User: The target is a phage protein with this sequence: MSEPVDIDNDEEEFAENTLIEAIENQIANDNPPAAKATFNKLTLVGYEREEILNLMAHVLAVEIDAILEEDRAFDTQWYEAALRALPELPPEKQ

The starting binder is a nanobody: DVQLVESGGGLVQPGGSLRLSCAASESLESIAIMAWYRQGPGEQRELVAVIIGEGITAYADSVKGRFTISRDNAKNMVYLLMSNLRPEDTAVYYCNRNGRSPWGQGTQVTVSS

A model of the two together, with the target as the first chain:
Amino acid sequence: MSEPVDIDNDEEEFAENTLIEAIENQIANDNPPAAKATFNKLTLVGYEREEILNLMAHVLAVEIDAILEEDRAFDTQWYEAALRALPELPPEKQ
Amino acid sequence: DVQLVESGGGLVQPGGSLRLSCAASESLESIAIMAWYRQGPGEQRELVAVIIGEGITAYADSVKGRFTISRDNAKNMVYLLMSNLRPEDTAVYYCNRNGRSPWGQGTQVTVSS
Repeated sequence: MSEPVDIDNDEEEFAENTLIEAIENQIANDNPPAAKATFNKLTLVGYEREEILNLMAHVLAVEIDAILEEDRAFDTQWYEAALRALPELPPEKQ
Repeated sequence: DVQLVESGGGLVQPGGSLRLSCAASESLESIAIMAWYRQGPGEQRELVAVIIGEGITAYADSVKGRFTISRDNAKNMVYLLMSNLRPEDTAVYYCNRNGRSPWGQGTQVTVSS
């Protein structure tokens, strides 16, 4: 008999490294296009790789939280706009 | 509610491959997050792979490079292609909307020589 997880509410949450992996995959696949474009822009401006990935992961986390709260489809248009606005972070709850 | 039915499990030798299928009862177009989880004997259920939107993917470190999640919204299907399987991959595999109850029965994958 398996025991319950220590944090019962993590069934709907991603670990931080999962979010970072998702960002890395978006850049590698150039999909959505804003991911690679944003990574390249912030690199040229002088941000370190780890900092860029963390900023982009925060944008992704904002959209994921909204999806889970509102039970809706992924809003690609919003997501790409929010990525392109970095380093300015989006307001919470879109 | 979306009903999700897992299939495609079985007994396979180490190094082998399997393709798991998840059939959804409703259109997947409105469902942003689909994921595969697994639970071994006496273990916690763990995230294996997730697909977000039209192709944003992420994988557990233990399966990275070996497993591929995909979705076919026209067929209302989510897939997990598993390659280079190891005994440690032995578990019941579940398809789910990012950890939401209720869970399906899952499909058993057993990797043994």

Where do they meet?

Reply: At a largely helical site, where the target's hydrophobic Phe14, Ile64, Ile67, Leu68 and Phe74 meet the binder's CDR loops and nearby framework. Binder Lys64 and Arg97 form salt bridges with target Glu21 and Asp71, respectively. Numbering is sequential along each chain, not by an antibody scheme. Every structure and outcome here comes from a computed prediction, not a measurement.

User: Round 1 tries S30L, V50I and T57K. What happens?

Reply: It comes out behind the start in the prediction. In CDR1, residue 30 still grazes target Arg72 and Ala73. In CDR2, residue 50 still rests on target Phe14, and 57 keeps its backbone hydrogen bond to target Asn25. These unchanged contacts don't explain the loss.

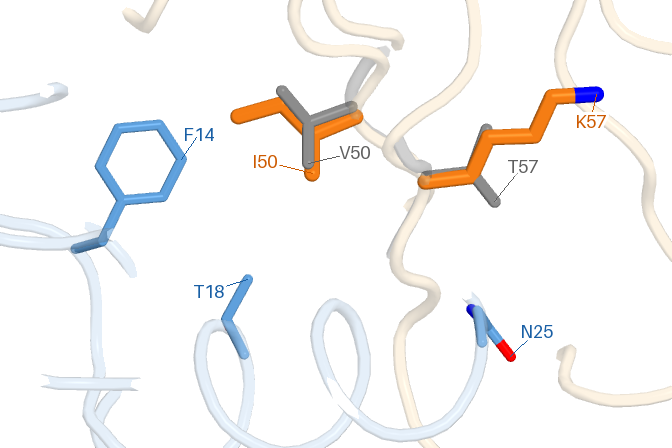
T57K and V50I near target Phe14, Thr18 and Asn25, with old side chains gray, new ones orange and target residues blue. Only one of the repeated predictions is pictured each time, with dashes for its possible hydrogen bonds; the discussion ignores those that don't recur across predictions.

User: What about T57N, R97I and R100Y?

Reply: The calculation strongly disfavors them and finds no reliable pose. In CDR3, Arg97 pairs with target Asp71, and Arg100 hydrogen-bonds to target Leu68's backbone. Losing both positive charges against an acidic target plausibly hurts, though T57N may contribute.

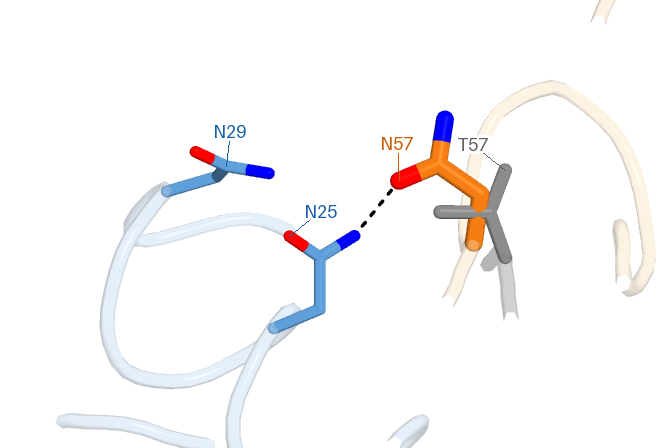
T57N beside target Asn25 and Asn29.

User: And S30L with G53I?

Reply: The pair falls far behind, with no dependable placement predicted. Gly53 in CDR2 only brushes target Phe74, but a branched isoleucine may crowd that spot or strain the loop.

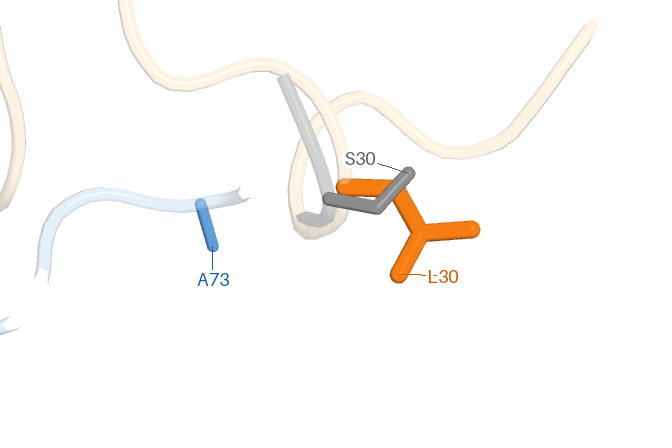
S30L near target Ala73, overlaid on the earlier pose.

User: How do G53M, I56S and G99K fare?

Reply: They are heavily disfavored, and the modelled pose is uncertain. Binder Ile56 lies against target Gln26 and Phe74, and serine offers much less packing surface. Both glycines also gain long side chains, so the cause is unclear.

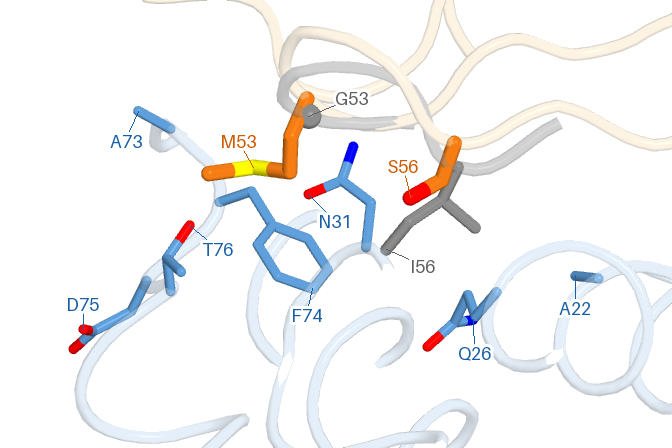
I56S and G53M overlaid on the earlier pose, near target Gln26, Asn31 and Phe74.

User: What do R97H, N98D and S101E do in CDR3?

Reply: They put the design far behind in the prediction, without a trustworthy pose. Histidine probably cannot keep the salt bridge to target Asp71, and Asp98 would bring negative charge where Asn98 touches target Glu12. Binder Ser101 has no regular partner to lose.

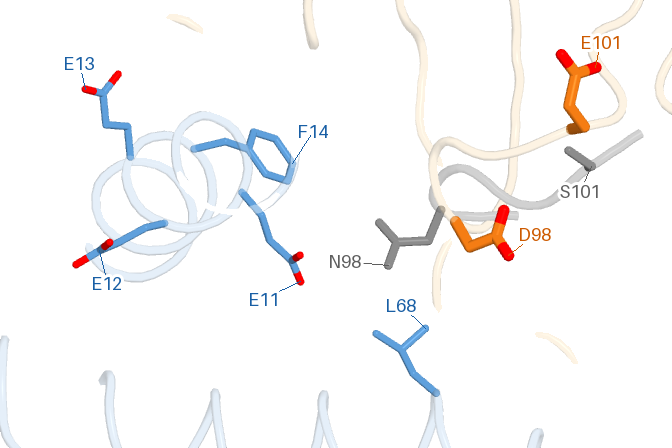
N98D and S101E near target Glu11, Glu12 and Glu13.

User: And G99P alone?

Reply: The calculation disfavors it sharply and cannot place the binder with confidence. Binder Gly99 only skims target Glu11 and Glu12, so the cost may come from proline restricting this CDR3's backbone.

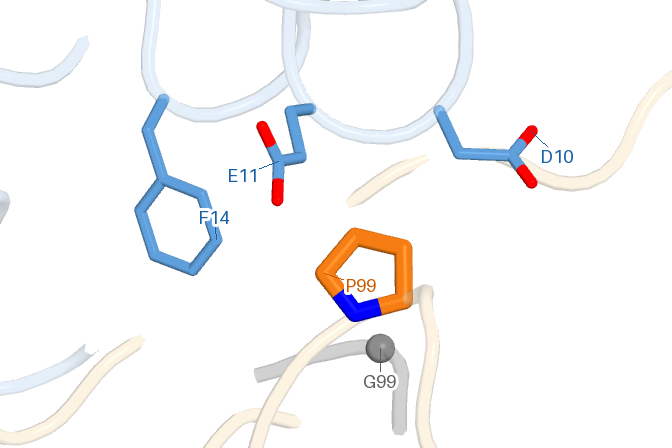
G99P near target Asp10, Glu11 and Phe14.

User: Round 7 combines S30G, A32G and N98V. How does it compare?

Reply: It comes out ahead in the prediction and becomes the best design so far. Binder residue 30 goes from a glancing contact to a backbone-to-backbone hydrogen bond with target Ala73. Residue 32 trades packing on target Ile67, Ala73 and Phe74 for a similar bond with target Arg72. The glycines may let CDR1 lie closer to that loop. Binder residue 98 moves from target Glu12 and Leu68 to Phe14, a natural partner for valine. No single mutation can take the credit.

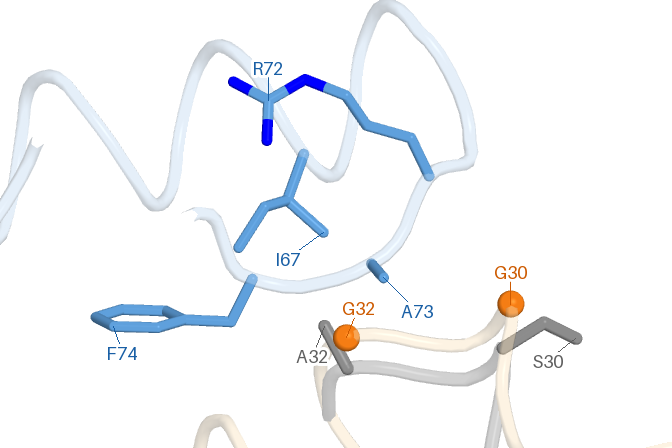
A32G and S30G beside target Ile67, Arg72, Ala73 and Phe74.

User: On that design, what about I52V and R97I?

Reply: They land far behind, with no credible pose computed. Ile52 in CDR2 nestles against target Leu60, Ile64 and Phe74. Valine shortens that reach, while R97I removes the charge paired with target Asp71. Either could be responsible.

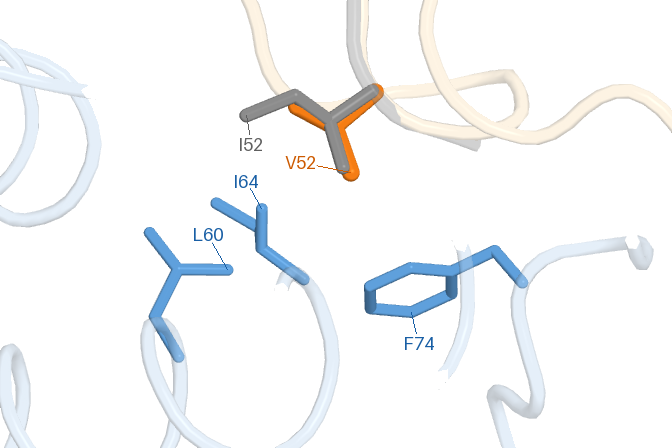
I52V overlaid on the earlier pose, near target Leu60, Ile64 and Phe74.

User: And G32D, I33K and G99M?

Reply: The calculation strongly disfavors them and leaves the pose unresolved. Lysine would put a charge where binder Ile33 meets target Ile64, Ile67 and Leu68, and aspartate may disturb Gly32's backbone bond to target Arg72. Binder Gly99 has no lasting contact beforehand.

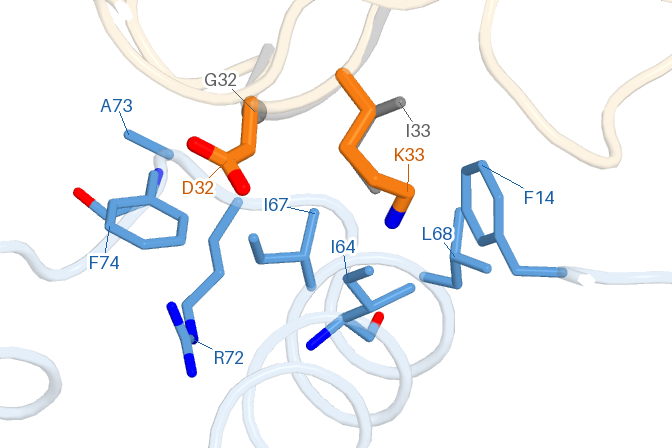
I33K and G32D overlaid on the earlier pose, near target Ile64, Ile67, Leu68 and Arg72.

User: What does G55P do?

Reply: It comes out about level in the prediction and is not kept. Proline gives this previously unengaged CDR2 position a contact with target Asn31, without evident benefit.

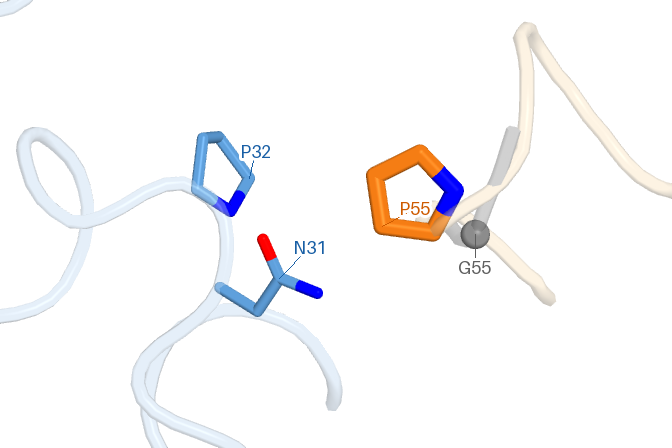
G55P beside target Asn31 and Pro32.

User: How about I56V with S101G?

Reply: That pair trails far behind in the prediction, and the pose shifts. Binder residue 56 keeps target Gln26 but loses Pro32 and Phe74, while 101 has no consistent contact either way. Lost packing is a plausible cause, although glycine could also loosen CDR3.

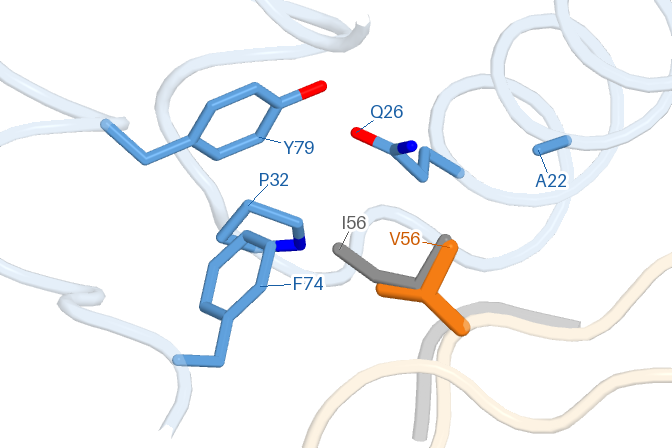
I56V among target Gln26, Pro32, Phe74 and Tyr79.

User: Round 12 applies G99P to the best design so far. What is the result?

Reply: The calculation favors it, and it is carried forward. Where glycine has no steady partner, binder Pro99 sits against target Ile67, Leu68 and Asp71. The gain comes despite binder Ile33 losing target Leu68, and binder Arg100 losing its bonds to target Leu68 and Asp71. This mutation falls far behind in round 6, and only S30G, A32G and N98V distinguish the backgrounds. Together they may position the loop so that proline fits.

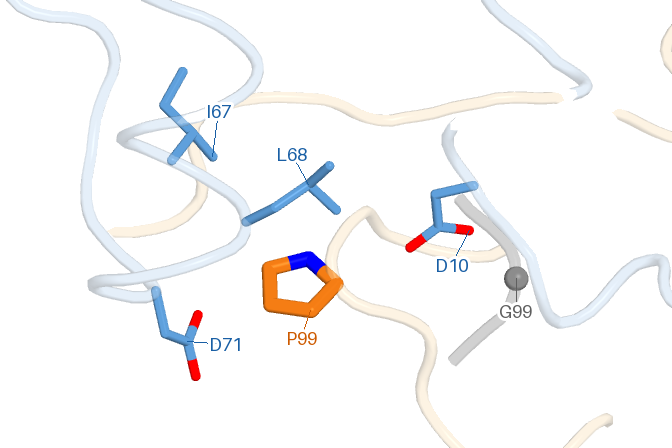
G99P near target Ile67, Leu68 and Asp71, with the old binder overlaid on the new pose.

User: What about G55V and V98L?

Reply: They come out ahead in the prediction, and both are kept. Binder Val55 gains contact with target Asn31. Residue 98 keeps target Phe14 and exchanges Asp10 and Leu68 for Glu13. Elsewhere, binder Ile52 gains target Ile64, while binder Ile56 loses target Ala22 and Pro32. Since Pro55 also reaches Asn31 without benefit, the longer leucine may matter more, but neither mutation is tested alone.

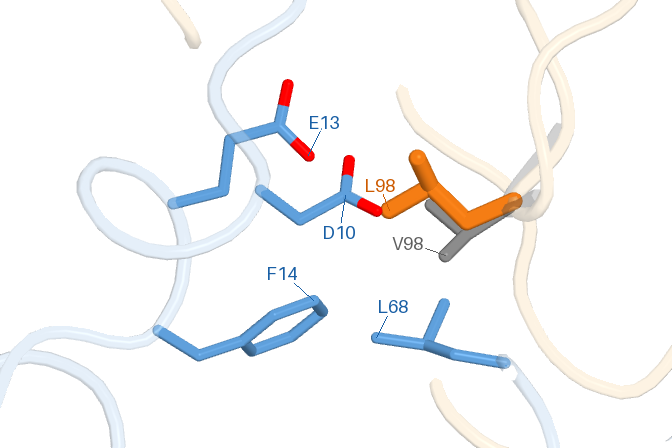
V98L near target Asp10, Glu13, Phe14 and Leu68.

User: And G30S, I56R and Y59F?

Reply: They are strongly disfavored, with no convincing pose computed. Arginine would bring a long, charged side chain where binder Ile56 fits against target Gln26, Phe74 and Tyr79. Binder Gly30 and Tyr59 make backbone hydrogen bonds to target Ala73 and Glu21, which the other mutations could disturb indirectly.

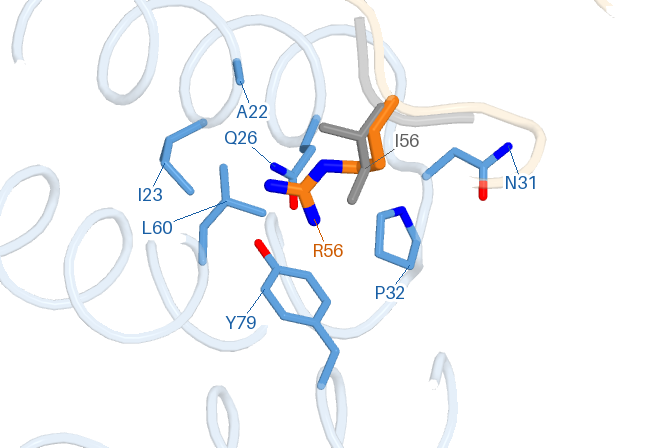
I56R overlaid on the earlier pose, near target Gln26, Pro32 and Tyr79.

User: How does I33V do?

Reply: It roughly ties in the prediction and is not adopted. The smaller residue keeps target Ile67 but loses Phe14 and Ile64. Binder Ile52 and Ile56 pick up target Leu60 and Pro32, respectively, perhaps compensating.

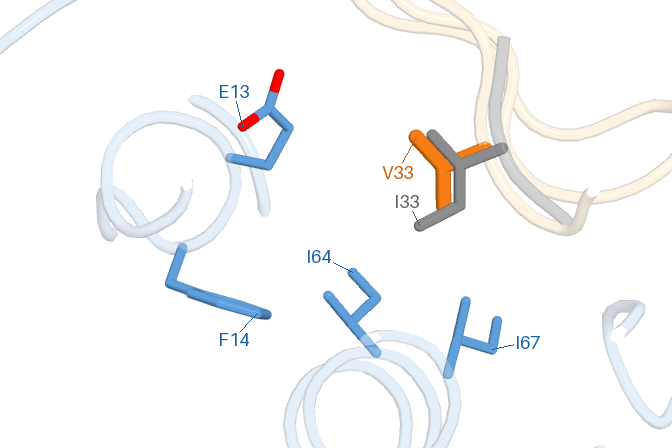
I33V near target Phe14, Ile64 and Ile67.

User: And I33M?

Reply: The calculation is about neutral, so Ile33 stays. Methionine keeps target Ile64 and Ile67 and swaps Phe14 for Leu68. Binder Ile56 gains target Ala22 and Pro32, while binder Ala58 loses target Glu21. Position 33 seems to tolerate several hydrophobic shapes.

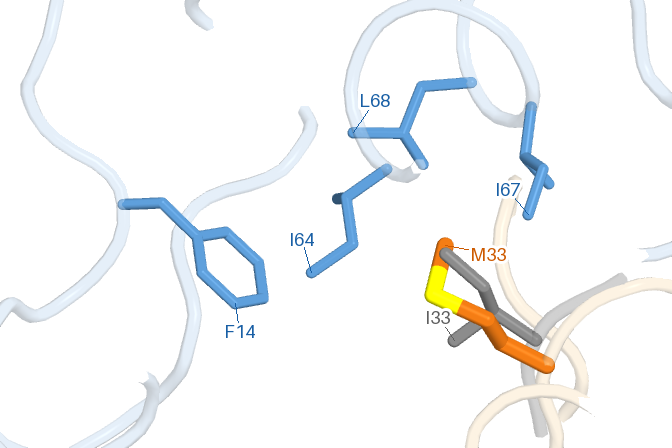
I33M near target Phe14, Ile64, Ile67 and Leu68.

User: Which design is best overall?

Reply: The one from round 13, carrying S30G, A32G, G55V, N98L and G99P. It comes out far ahead of the start in the prediction, with a confidently modelled interface.

Its sequence is: DVQLVESGGGLVQPGGSLRLSCAASESLEGIGIMAWYRQGPGEQRELVAVIIGEVITAYADSVKGRFTISRDNAKNMVYLLMSNLRPEDTAVYYCNRLPRSPWGQGTQVTVSS

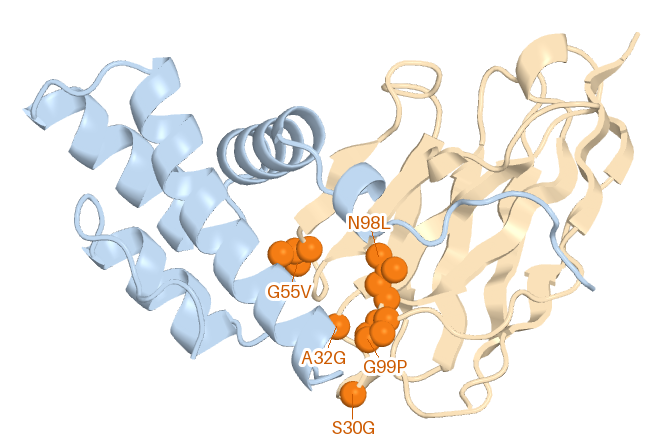
The final complex, with the target pale blue, the binder pale orange and side chains that differ from the start as orange spheres.

User: What does this target want from a binder?

Reply: The predictions favor a hydrophobic center, with binder Ile33, Val50, Ile52 and Ile56 covering target Phe14, Ile64, Ile67 and Phe74. Valine or methionine serves about equally at 33. The favored design also has glycines at 30 and 32, bonding to the backbone of target Ala73 and Arg72, and Val55 against target Asn31. In CDR3, Leu98 meets target Glu13 and Phe14, and Pro99 meets target Leu68 and Asp71, though proline is favored only after the round 7 mutations.

Around that center, positive charges match the target's acids: binder Lys64 with Glu21, Arg97 with Asp71, and Arg100 with Asp8, Asp10 and Glu13.

The predictions disfavor binders that replace Arg97, add acids to CDR3, put charge at 33 or 56, shorten Ile52 or Ile56, or enlarge Gly53. Each of those warnings comes from combined mutations, so the individual causes remain inferences.